Design review of an antibody Fv against bacteriohemerythrin

The target was bacteriohemerythrin from Azospirillum: MPYIIWRSRMSVGIERIDEDHKQMIRCVNDLDTAINQAVYDPRLTAQTLLSLCQYTKSHFDREEMLMRAVEYPDFAVHKHQHDTARAMLQDICESFMQAPEKAVAERIYKFAADWLVQHILIADMKMVPHIVGTATPAPALAPVPSAVS

The starting Fv, numbered sequentially along each chain, was: VH: DVQLQESGPSLVKPSQTLSLTCSVTGDSKTSNYWSWIRKFPGNRLEYMGFVDNEDVTLYNPSLKSRISITRDTSKNQYYLDLNSVTTEDTATYYCANNRLEYWGQGTLVTVSA VL: DIVLTQSPATLSVTPGNSVSLSCRASQSVSEFLHWYQQKSHESPRLLIKYAEKRVSGIPSRFSGSGSGTDFTLSINSVETEDFGMYFCQQDYSSNPTFGGGTKLEIK

All structures and outcomes here came from computational prediction and assessment of the interface, not from measurement.

The first design made two VL swaps, S to T at position 93 and S to F at position 94. Predicted affinity was severely compromised. In the starting template, VL S93 hydrogen-bonded through its backbone to target H80, and S94 rested against target V77. The variant could not be placed reliably. A phenyl ring may have been too bulky beside V77, but the swaps were not separated.

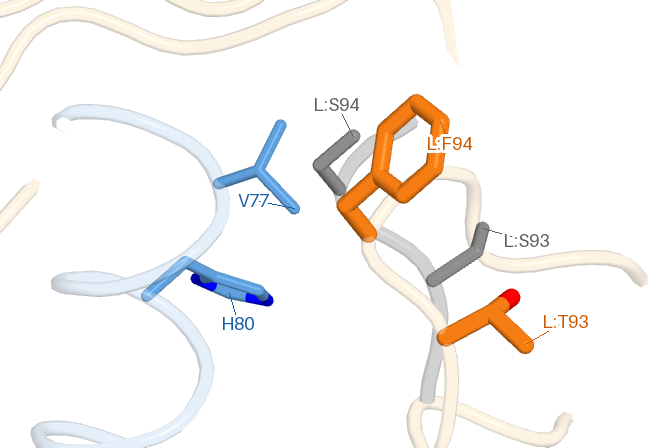
VL S93T and S94F near target V77 and H80, with old side chains gray, new ones orange and target residues blue. Each close-up shows one of several predicted models, with close polar atoms joined by dashes; the text follows the consensus of the predictions, so the two can differ.

With Y to N at VH position 33 and V to A at VH position 56, affinity was expected to fall sharply. Y33 had lain against target D83 and hydrogen-bonded to it, while V56 covered target A76 and K79. Both replacements were smaller, and no dependable complex emerged. Either loss could have been responsible.

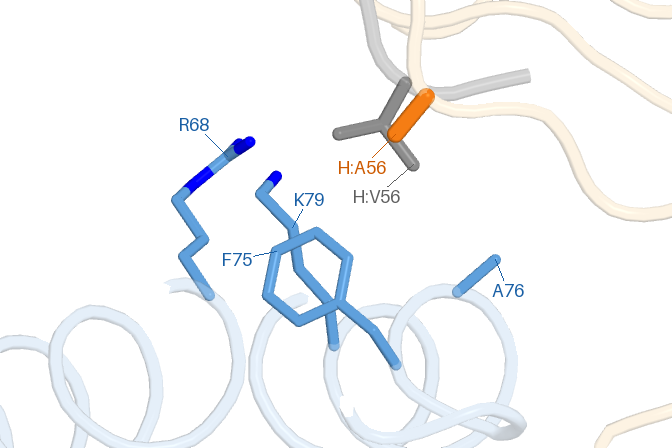
VH V56A with target R68, F75, A76 and K79.

Swapping D to T at VH position 52 placed the design far below the template in predicted binding. D52 had formed a salt bridge with target K79, although it also sat near the like charge of target D83. Threonine removed both the attraction and the repulsion, and the binding mode became uncertain, suggesting that the bridge mattered more.

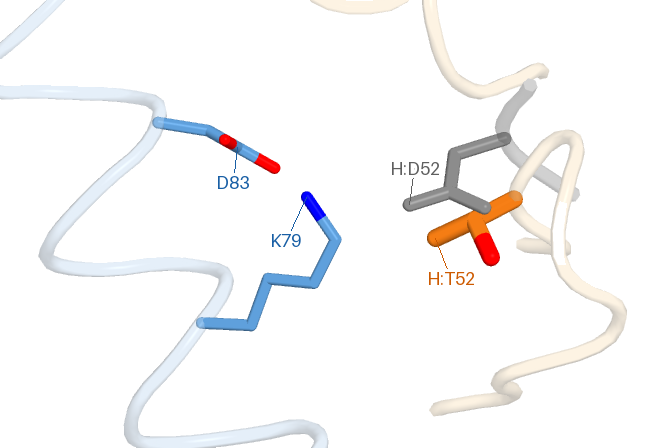
VH D52T with target K79 and D83.

Combining F to L at VL position 32 with S to I at VL position 93 left the modelled grip about as tight as before. Leucine kept the ring's contacts with target T84 and M88 but missed W115. I93 only grazed target Q81, and the backbone bond to H80 was gone. These losses seemed affordable, and the template was retained.

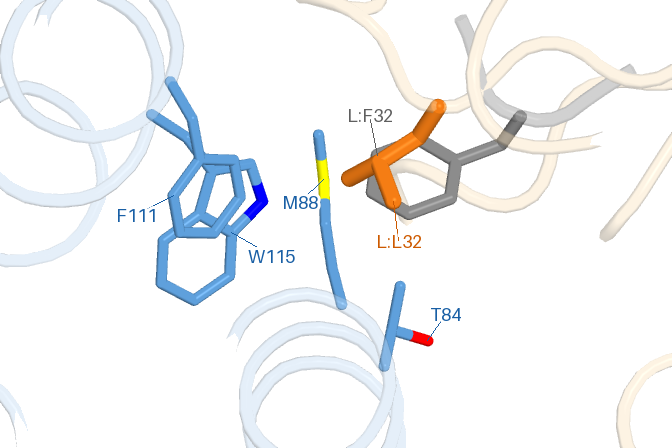
VL F32L with target T84, M88, F111 and W115.

For K to N at VL position 49, predicted affinity was badly compromised. This framework lysine had made a salt bridge with target D91. The shorter, neutral asparagine could not supply that pairing, which plausibly explained why the model found no convincing arrangement.

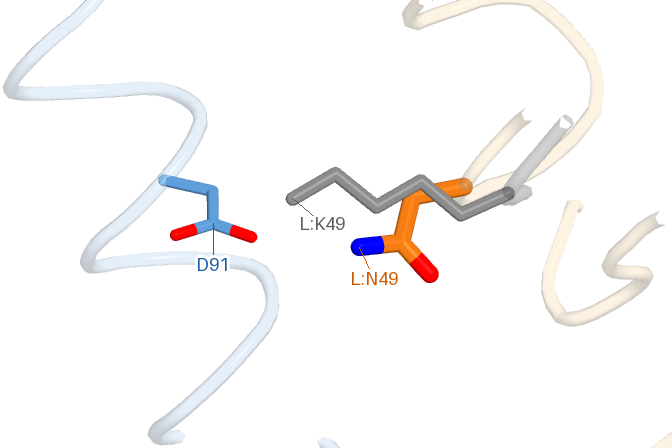
VL K49N with target D91.

With D to L at VH position 52, affinity was expected to drop steeply. Leucine offered a hydrophobic group where aspartate had paired with target K79, and the complex was again poorly defined. The shared result for polar threonine and nonpolar leucine pointed to a need for the negative charge.

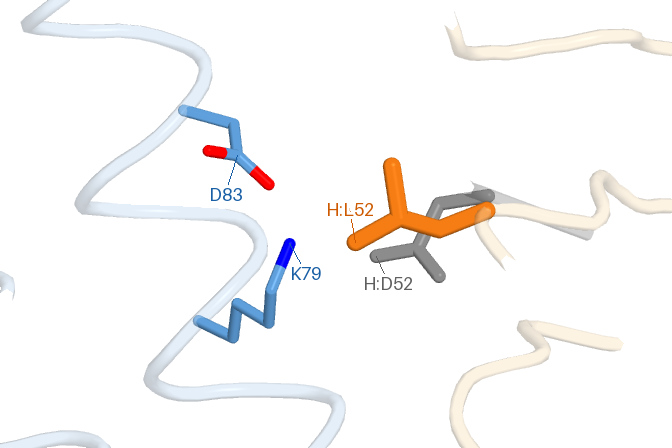
VH D52L, laid onto the earlier design's pose, with target K79 and D83.

Swapping F to Y at VL position 32 put computed binding far below the template. Phenylalanine had nestled among target T84, M88 and W115, and the variant had no trustworthy placement. Since leucine had been tolerated, the added hydroxyl may have crowded this largely nonpolar site or been buried without a partner.

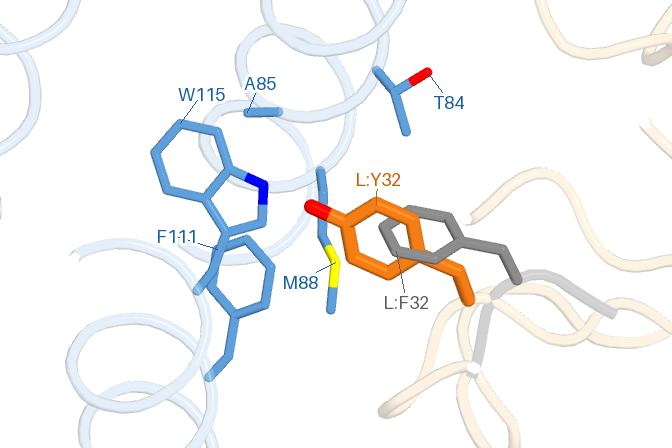
VL F32Y with target T84, A85, M88, F111 and W115.

The design with F to Y at VH position 50 had a much tighter predicted grip. Phenylalanine had only brushed target H80, whereas tyrosine hydrogen-bonded to it, and the backbone of VL D91 gained a bond to the same histidine. Here the hydroxyl had a polar partner and apparently helped seat both chains around it. This design became the template.

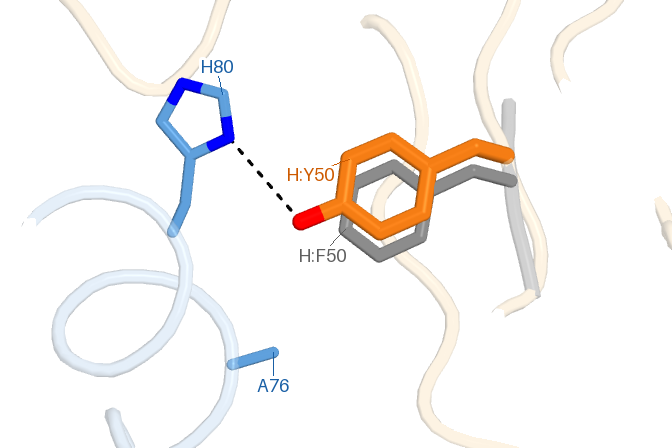
VH F50Y with target A76 and H80.

For F to R at VL position 32, modelled affinity was heavily compromised. In the new template, F32 touched target T84, M88 and F111. Arginine brought a long, charged side chain to that hydrophobic patch, and no reliable complex was obtained. As with tyrosine, size or polarity was the likely obstacle.

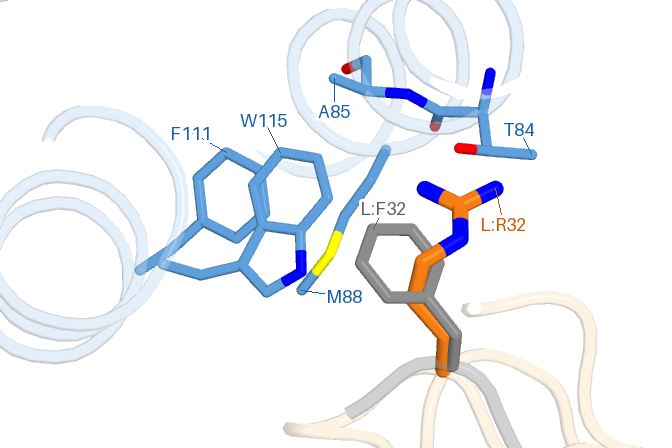
VL F32R, laid onto the earlier design's pose, with target T84, A85, M88, F111 and W115.

With Y to M at VH position 50, affinity was expected to decrease. Methionine gave up the hydrogen bond to target H80 and made no persistent contact in its place. Together with the earlier phenylalanine, this suggested that the position needed the hydroxyl, and that hydrophobic bulk was not enough.

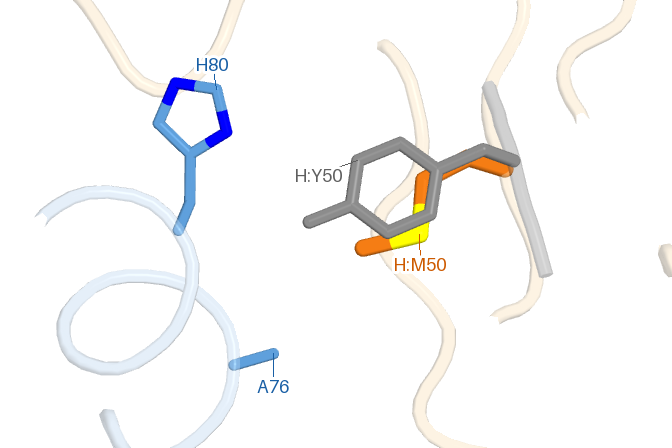
VH Y50M with target A76 and H80.

Swapping R to Y at VH position 99 left computed binding roughly level with the template. Both side chains leaned on target A87, so this contact appeared to need neither a charge nor a ring in particular. Arginine was kept.

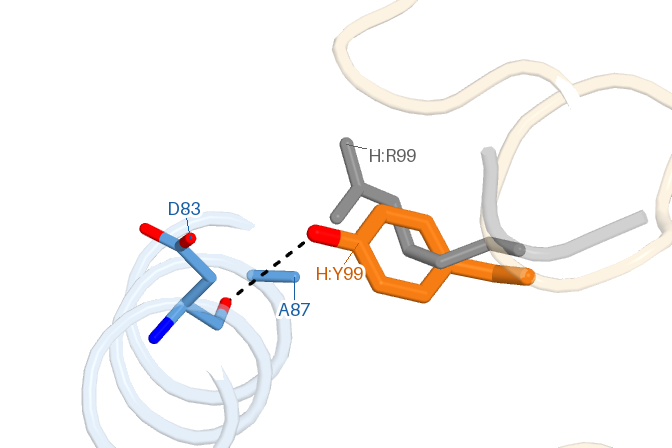
VH R99Y with target D83 and A87.

The design with Y to P at VL position 50 had a looser predicted grip. Tyrosine had lain across target M88 and D91 and made a backbone hydrogen bond with target R107; proline only skimmed all three. VL K53 also lost its salt bridge to target D91, while VH R99 gained one. The exchange evidently did not make up for the missing ring and proline's constraint on the backbone.

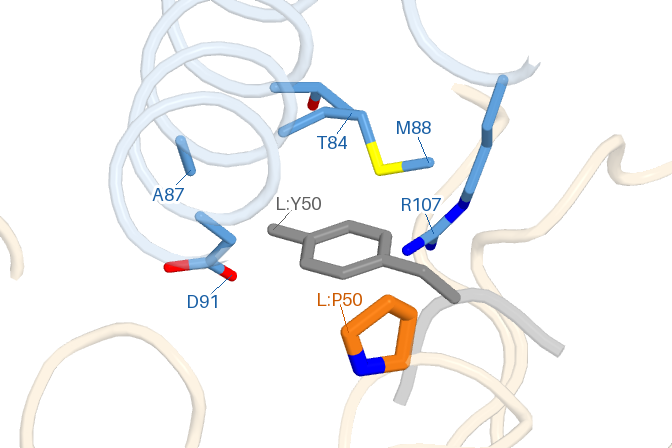
VL Y50P with target T84, A87, M88, D91 and R107.

For L to R at VH position 58 together with E to R at VL position 31, predicted affinity was severely compromised. L58 had covered target A76, V77 and H80, while E31 touched target M88 and formed a salt bridge with R107. The variant could not be positioned with confidence. Putting charge on a mostly nonpolar patch and setting arginine against arginine were both plausible causes.

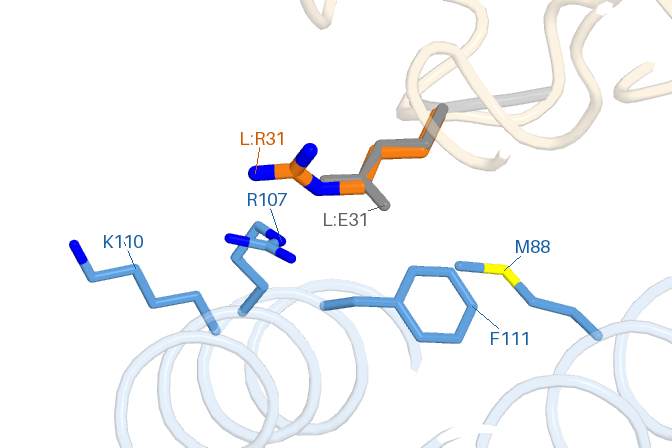
VL E31R with target M88, R107, K110 and F111.

With K to L at VL position 53 and S to A at VL position 94, affinity was expected to increase. Leucine stayed against target D91 but gave up lysine's salt bridge to it and hydrogen bond to target S95. Alanine kept the contact with target V77 and added H80. Elsewhere, VH R99 formed a bridge to target D91, VL K49 settled against that aspartate, and VL Y50 hydrogen-bonded to the backbone of target A87. Neighbours thus seemed to compensate for the lysine, though neither swap could be credited alone. Both entered the template.

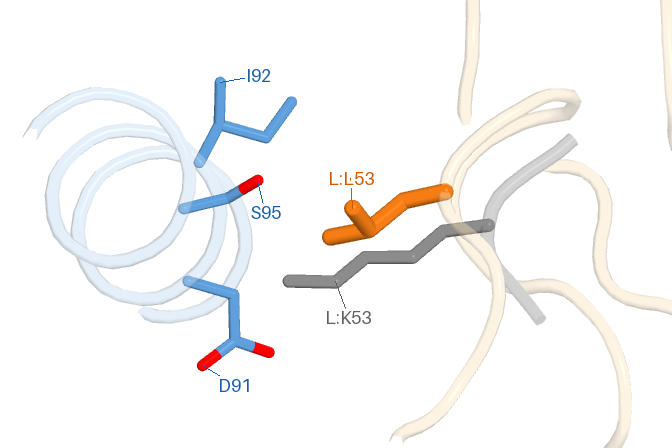
VL K53L with target D91, I92 and S95.

Swapping E to W at VL position 52 lifted computed binding above the template. Glutamate had touched only target R107, without a salt bridge. Tryptophan kept that contact and extended to target I92 and V104, so the gain probably came from covering more hydrophobic surface. VH R99 lost its bridge to target D91 and met T84 instead, and VL K49 lost its close packing with that aspartate. The swap was carried forward.

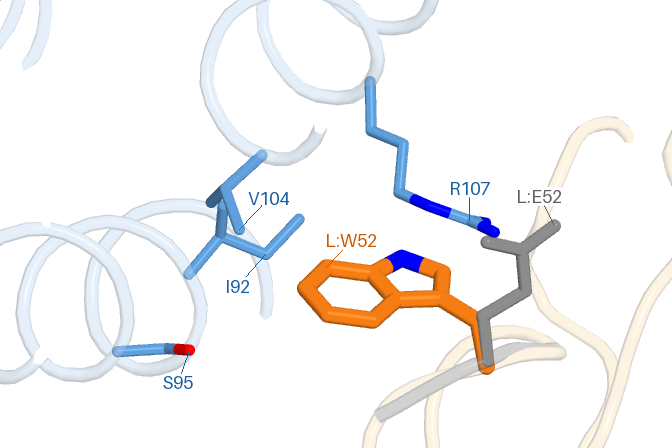
VL E52W with target I92, S95, V104 and R107.

On this template, F to L at VL position 32 left the predicted grip essentially unchanged. Leucine retained target T84, M88 and F111 but lost W115, while VH L58 picked up target V77. Tested alone, it supported the view that a nonpolar side chain sufficed here. Phenylalanine stayed.

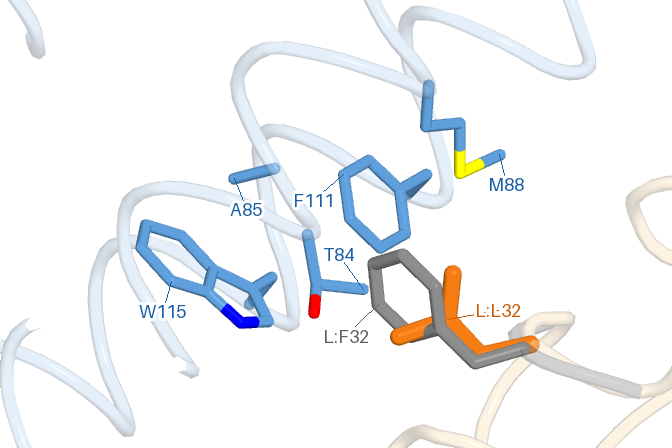
VL F32L with target T84, A85, M88, F111 and W115.

The best design carried F to Y at VH position 50 and, in VL, E to W at position 52, K to L at position 53 and S to A at position 94. Its interface was modelled with confidence, and its predicted binding was far better than at the start.

Its sequence was: VH: DVQLQESGPSLVKPSQTLSLTCSVTGDSKTSNYWSWIRKFPGNRLEYMGYVDNEDVTLYNPSLKSRISITRDTSKNQYYLDLNSVTTEDTATYYCANNRLEYWGQGTLVTVSA VL: DIVLTQSPATLSVTPGNSVSLSCRASQSVSEFLHWYQQKSHESPRLLIKYAWLRVSGIPSRFSGSGSGTDFTLSINSVETEDFGMYFCQQDYSANPTFGGGTKLEIK

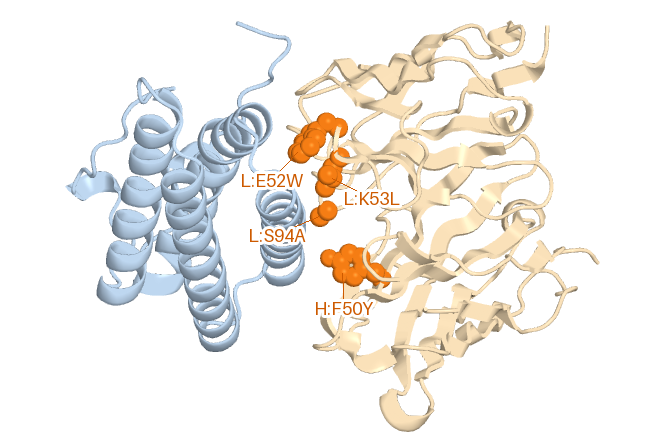
The whole final complex, with the target pale blue, the binder pale orange and side chains that differ from the start as orange spheres.

On this helical face, the predictions favored tyrosine at VH 50 to hydrogen-bond with target H80, aspartate at VH 52 opposite target K79, and lysine at VL 49 opposite target D91. They favored phenylalanine or leucine at VL 32 against target T84, M88 and F111, tyrosine at VL 50 across target M88 and D91, and tryptophan at VL 52 over target I92, V104 and R107. Leucine at VL 53 and alanine at VL 94 were supported as a pair, while VH 99 accepted arginine or tyrosine.

The predictions argued against neutralizing VH 52 or VL 49, dropping the hydroxyl at VH 50, or placing tyrosine or arginine at VL 32 or proline at VL 50. On the weaker evidence of paired swaps, they also favored keeping VH Y33, V56 and L58 and VL E31, and avoiding a large ring at VL 94.